The starting design was a nanobody that sat against a largely helical face of its target, a CarD family transcriptional regulator from Eubacteriales, touching it with all three CDR loops. All structures and binding outcomes described here were predicted by computer, and none was measured in an experiment.

Target sequence: MFHIGDQIVHPLHGAGVIEDIVERTIDGTPAQYYALRPAFGDTQLFIPVDSCEKLGIRPVCSRAQAEAFLHKLDDVARSEDKGWNQRYRENMLHIRSGDLLEVAQVVKNLAERDRERGLSTGEKKMLASAKQILASELAFSLGISPEEAGNLIRQRLCI

Starting nanobody: QWQLVESGGGLVQAGGSLRLSCTASGFSLRYLNVGWYRQTAGNEREWVAFISFEGTTNYADSVKGRFTISRDNAKNTVYLQMNSLKPEDTAVYYCATGVRSRTKKPSPGGYWGQGTPVTVSS

Folding the sequences together gives this model.
């Protein structure tokens, strides 16, 4: 159960703050929703309270956990390429996992591929989303701006 | 504007000491790895010293025991204390962010300072 003011992570939308808990009727069914303010953008997201575990919603990591993650970033290496469909599916699974190192691996692989060969439109969107997910969580956990978090990721992954 | 500015260079006699400073403005060094490099005319920049965001340090063999890198996050500054200077230490000294801990190479997205010249007379 999350409370107003809690900092949480959506695996696909990134980190944000719960600003309210509201009752909404969507498709004729009343339910309780968290009103989430993401770190990026001005638009609130409404997440069903009862769906949080299924969706993989979790608290942002602690500052100590974020610093341990930054330490491990120095060891993130590019993995070997596979066929496009397999790469895309595996990258989506890594992003959906909510694991910072798995998401960082996606960012590393796609950014280096983009520099060497270019990315498809879908892959460019995936790279942008993965960067935003990482930056948003680090911003909250480390107490830095989203812009500073993005710069930190770029420098630490050497991209 | 995001900048790194080196200072503290100058002319010193062999055996002397200098302390170089690398100060960031517009962004924080707190979670960044930083390196010092030096360059003589007609040569590529060579790595001198490294400090991780946690404070772990490494040095080129040519400066071990003589140079000390340190950081002061409150002042947003990294220092290079250079002792027992030799004429072969004469170079323009640069700091850089985004330094890879394994290779000691700055990342393409890292920032470089403009350099501070150091001359060691015999």

Residues are numbered sequentially along each chain, not by an antibody scheme. In CDR1, Tyr31 hydrogen-bonded to target Arg63 and Glu67 and lay against Leu70, Leu142 and Leu152. In CDR2, Phe53 and Glu54 met target His71. CDR3 held target Gln155 through hydrogen bonds from Thr97 and the Gly98 backbone.

## Variant 1: S101R

The CDR3 mutation S101R was predicted to improve binding. Serine had only grazed target Asp74, whereas arginine lay against it and formed a salt bridge. The added reach and complementary charge probably outweighed the nearby positive charge of target Arg156. This variant became the parent sequence.

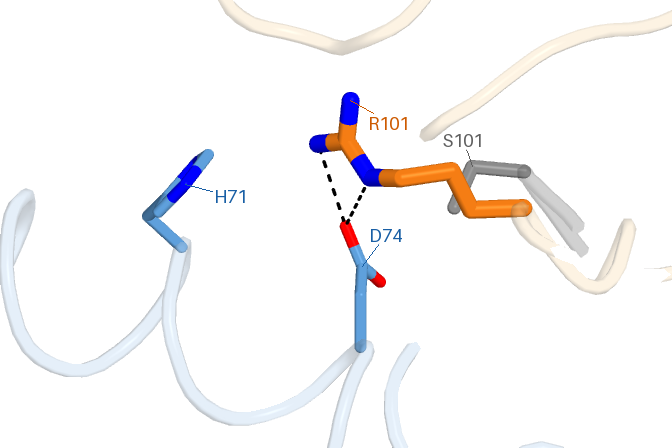
S101R near target His71 and Asp74, with the old side chain in gray, the new one in orange and target residues in blue. In every panel, a dashed line is a polar contact in that particular model; the text follows the consensus of the predictions, so the two can differ.

## Variant 2: G109N

With G109N in CDR3, the modelled interaction was essentially unchanged. Glycine had hydrogen-bonded to target Arg154 through its own backbone; asparagine rested against that residue and bonded to the target backbone. One bond seemingly replaced another, and a new contact between binder Arg102 and target Asp75 brought no evident gain. The mutation was not kept.

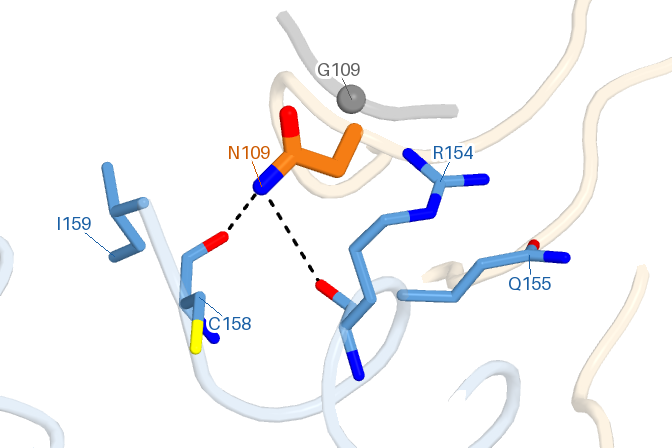
G109N beside target Arg154, Gln155, Cys158 and Ile159.

## Variant 3: Y31W/G109D

The Y31W/G109D variant was predicted to bind worse and was dropped. Tryptophan retained the contacts with the three target leucines but lost tyrosine's hydrogen bonds to Arg63 and Glu67. Binder Asp109 exchanged the bond to target Arg154 for a salt bridge with Arg115 and a bond to the Ile159 backbone. Losing the tyrosine hydroxyl was a plausible cause, although neither mutation was tested alone.

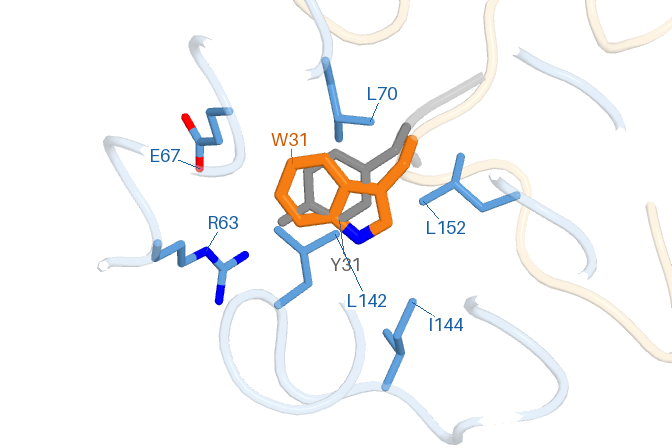
Y31W among target Arg63, Glu67, Leu70, Leu142 and Leu152.

## Variant 4: Y31L

Y31L made the modelled interaction much weaker. Leucine reached the same hydrophobic patch, along with target Ile144, and preserved the backbone hydrogen bond to Arg156. It could not bond to target Arg63 or Glu67, suggesting that hydrophobic contact alone was insufficient here. Tyrosine stayed.

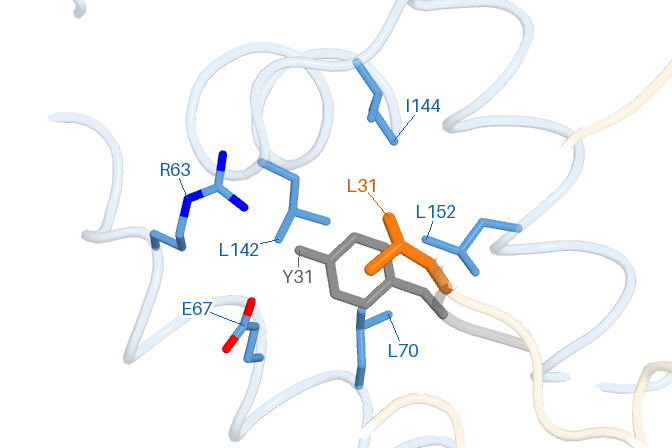
Y31L with target Arg63, Glu67, Leu70, Leu142, Ile144 and Leu152.

## Variant 5: G98L

Predicted binding was severely impaired by G98L in CDR3. Leucine touched target Gln155 and Arg156, but the backbone hydrogen bond to Gln155 vanished. Gln155 also lost its bond with binder Thr97 and its contact with binder Leu32. A side chain here probably pushed the loop out of its close fit, and the parent sequence kept glycine.

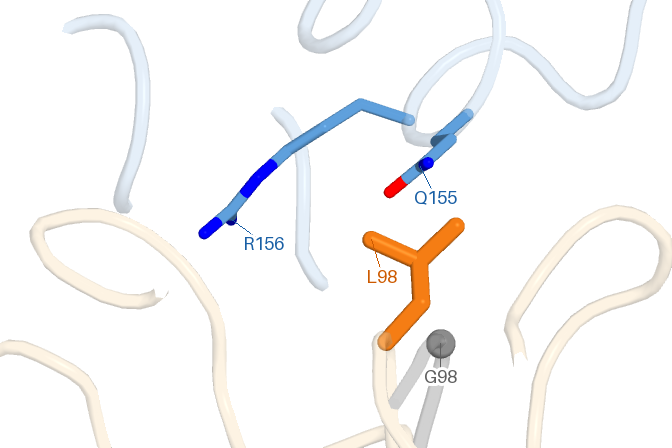
G98L near target Gln155 and Arg156, with the old binder superimposed on the new pose.

## Variant 6: S107G

The modelled interaction got stronger with S107G. This CDR3 serine had rested against target Cys158, which glycine scarcely reached, so the contacts did not explain the gain. Glycine may have allowed a more comfortable loop conformation. The parent sequence now carried S101R/S107G.

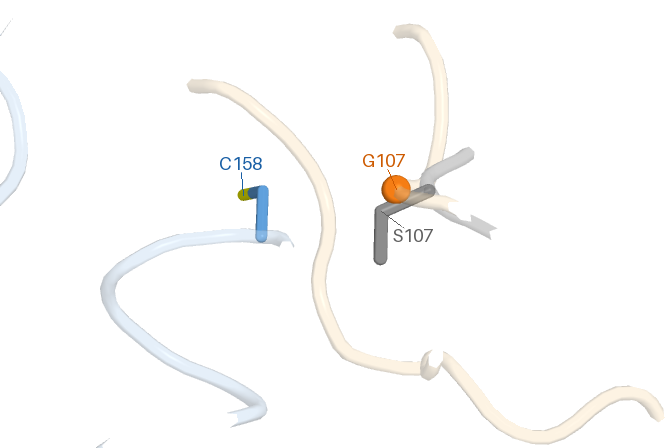
S107G beside target Cys158.

## Variant 7: N58D

N58D left predicted binding about where it was. Neither asparagine nor aspartate at this CDR2 position made a lasting contact with the target, so the added charge presumably had little to act on. It was not carried forward.

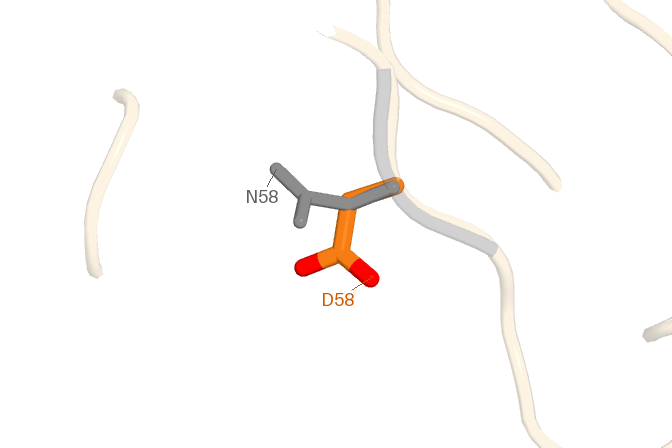
N58D, with no target residue near enough to be drawn.

## Variant 8: R30S/T97R

Together, R30S/T97R were predicted to impair binding greatly, and both were discarded. Arg30 in CDR1 had been near the similarly charged target Arg63, while Thr97 had hydrogen-bonded to target Gln155. The variant could not be placed reliably on the target, leaving its contacts, and each mutation's share of the loss, unknown.

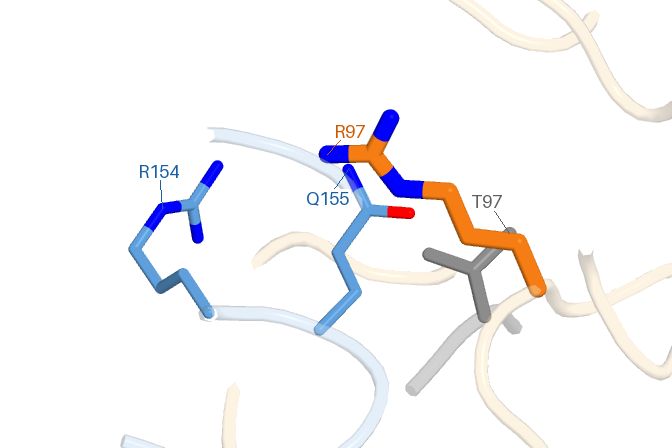
T97R with target Arg154 and Gln155.

## Variant 9: F53T/G98H

The F53T/G98H variant was predicted to bind far worse. It replaced both the ring that lay against target Leu70, His71 and Arg156 and the glycine that bonded to Gln155. Either change could have mattered, but the modelled complex was too uncertain to interpret. The parent sequence stood.

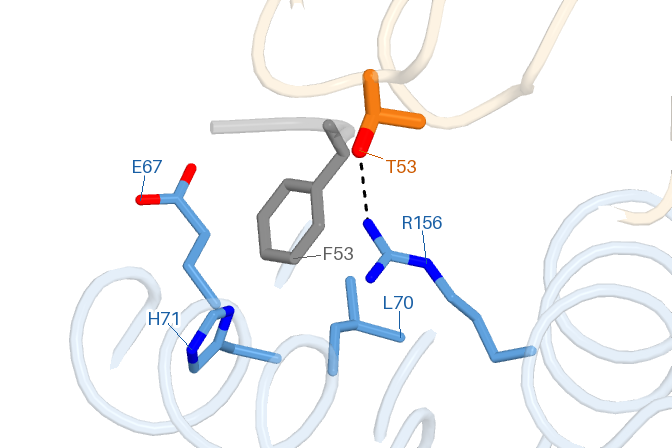
F53T with target Glu67, Leu70, His71 and Arg156.

## Variant 10: F53I

F53I made no appreciable difference to the modelled interaction. Isoleucine met target Leu70, His71 and Arg156 as phenylalanine had, although binder Leu32 lost contact with target Leu152. A bulky hydrophobic side chain apparently sufficed without an aromatic ring. Phenylalanine was retained.

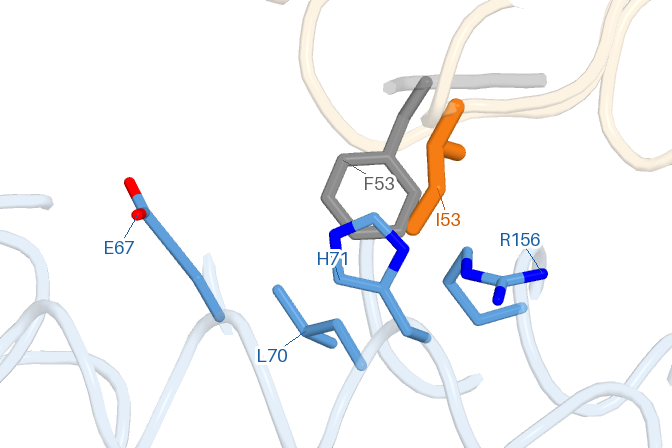
F53I beside target Glu67, Leu70, His71 and Arg156.

## Variant 11: F53Q/G98Q

With F53Q/G98Q, the modelled interaction got weaker. The polar Gln53 only brushed the surface that phenylalanine had covered. Gln98 lost the backbone bond to target Gln155 but bonded to the backbones of Arg154 and Ile159, and binder Tyr111 gained a bond to target Asn151. These additions apparently failed to offset the losses, which could not be assigned to one mutation. Neither was kept.

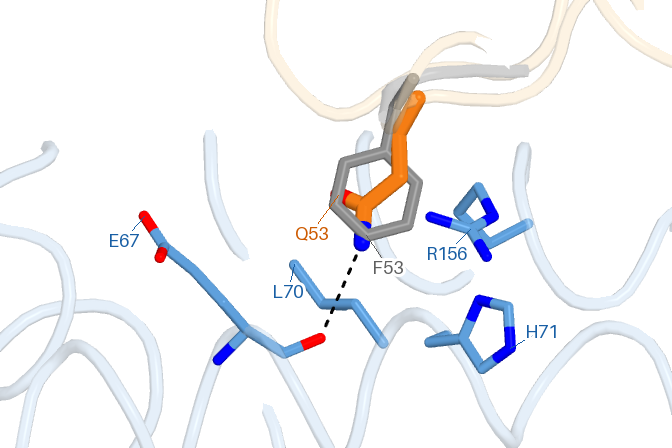
F53Q near target Glu67, Leu70, His71 and Arg156.

## Variant 12: G110D

The CDR3 mutation G110D sharply weakened predicted binding and was set aside. Aspartate pressed against target Gln155, which glycine had hardly touched. Elsewhere, binder Pro108 lost contact with target Arg115, while binder Arg100 gained a bond to the backbone of target Asp74. These shifts suggested that the loop had rearranged, at a cost, to accommodate the charged side chain.

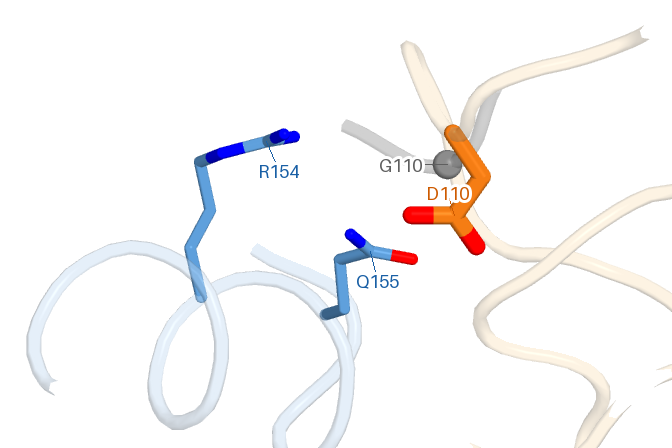
G110D beside target Arg154 and Gln155.

## Variant 13: R100G

The R100G variant was predicted to bind about as well as the parent sequence and was not adopted. Removing this CDR3 side chain gave up most of its contact with target Cys158. New contacts may have compensated, including binder Asn33 with target Arg156 and a hydrogen bond from the binder's Arg101 backbone to target Asp74.

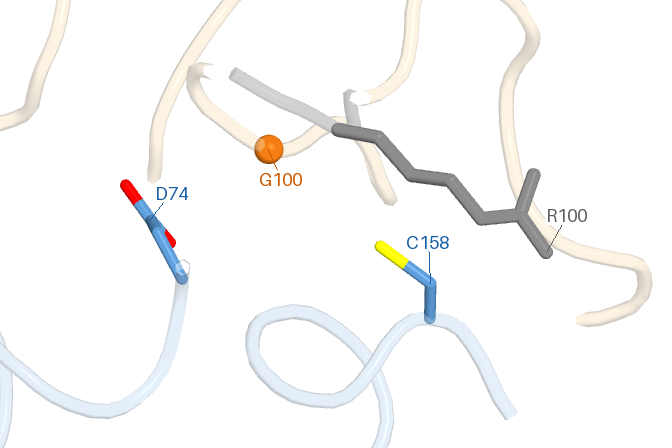
R100G with target Asp74 and Cys158.

## Variant 14: T97K

A much weaker modelled interaction followed T97K. Lysine made little contact with target Gln155, and the hydrogen bonds to it from both binder positions 97 and 98 disappeared. Binder Leu32 and Pro108 also lost contacts, though others formed elsewhere. The long, charged side chain probably could not reproduce threonine's short-range fit, and threonine remained.

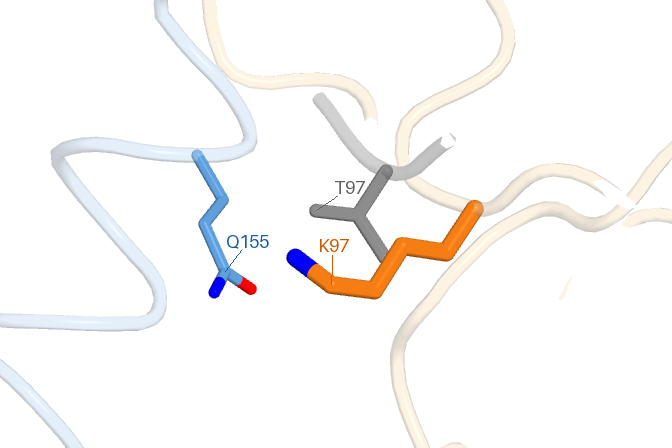
T97K beside target Gln155.

## Variant 15: R101K/R102H

The CDR3 pair R101K/R102H was predicted to improve binding. Lys101 still lay against target Asp74 but lacked arginine's salt bridge, and His102 replaced a salt bridge to target Asp75 with a hydrogen bond. These contacts did not readily account for the gain. Smaller side chains may have fitted this acidic patch more easily, but neither mutation could be credited alone. Both entered the parent sequence.

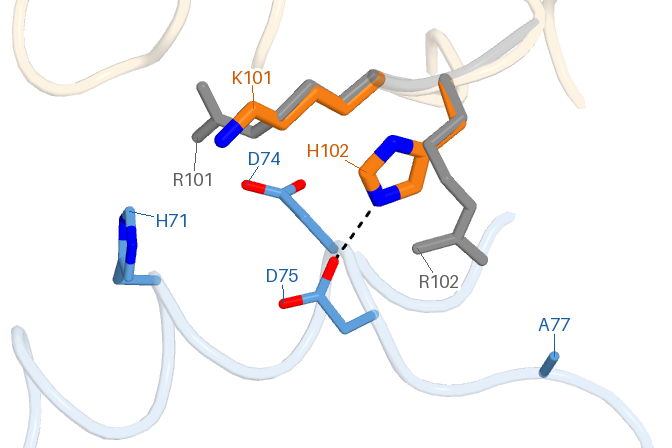
R101K/R102H near target His71, Asp74, Asp75 and Ala77.

## Variant 16: Y31L

Introduced into the updated parent sequence, Y31L was predicted to impair binding. Leucine again kept the contacts with the target leucines and the backbone bond to Arg156 while losing the bonds to Arg63 and Glu67. A loss in both backgrounds supported a role for the tyrosine hydroxyl, and the mutation was dropped.

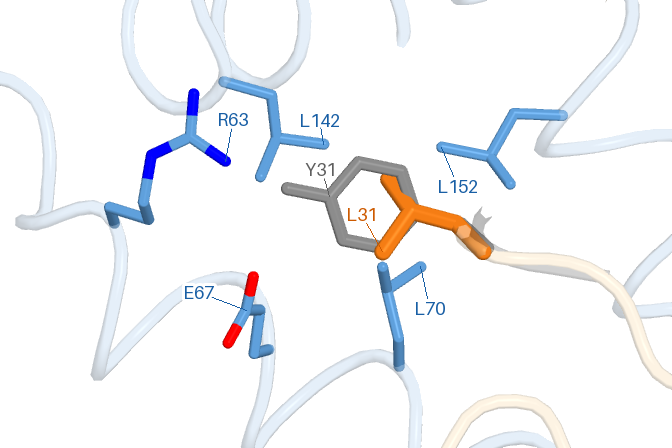
Y31L among target Arg63, Glu67, Leu70, Leu142 and Leu152.

## The final design and what the target favored

The best design was variant 15, which differed from the start by S101K/R102H/S107G and was predicted to bind far better than the starting nanobody.

Final sequence: QWQLVESGGGLVQAGGSLRLSCTASGFSLRYLNVGWYRQTAGNEREWVAFISFEGTTNYADSVKGRFTISRDNAKNTVYLQMNSLKPEDTAVYYCATGVRKHTKKPGPGGYWGQGTPVTVSS

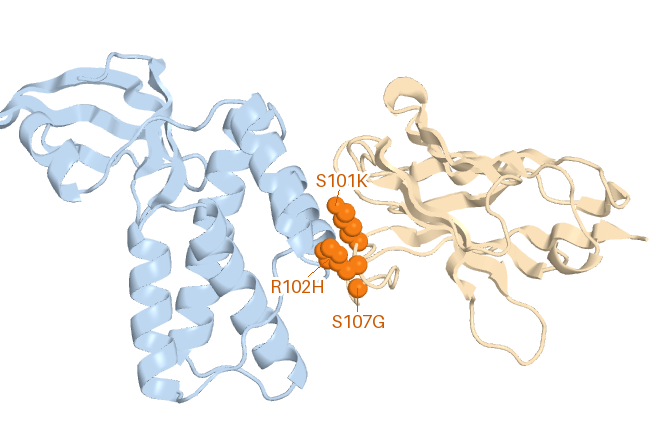
The whole final complex, with the target in pale blue, the binder in pale orange and the side chains that differ from the start as orange spheres.

The predictions favored a binder with two anchors. One was Tyr31, whose ring met the target's leucine patch while its hydroxyl bonded to Arg63 and Glu67. The other was a close CDR3 fit around target Gln155, with a small hydrogen-bonding threonine at 97 and glycines at 98 and 110. Binder position 53 accepted either phenylalanine or isoleucine as its hydrophobic side chain. Predicted binding improved with glycine at 107 and with a long, basic residue at 101 facing target Asp74, most of all when lysine there was paired with His102 facing target Asp75.

The predictions argued against trading Tyr31 for a purely hydrophobic residue or enlarging positions 97, 98 or 110, even where new contacts appeared. Polar residues at 53 also fared poorly, although they were only tried alongside mutations of Gly98.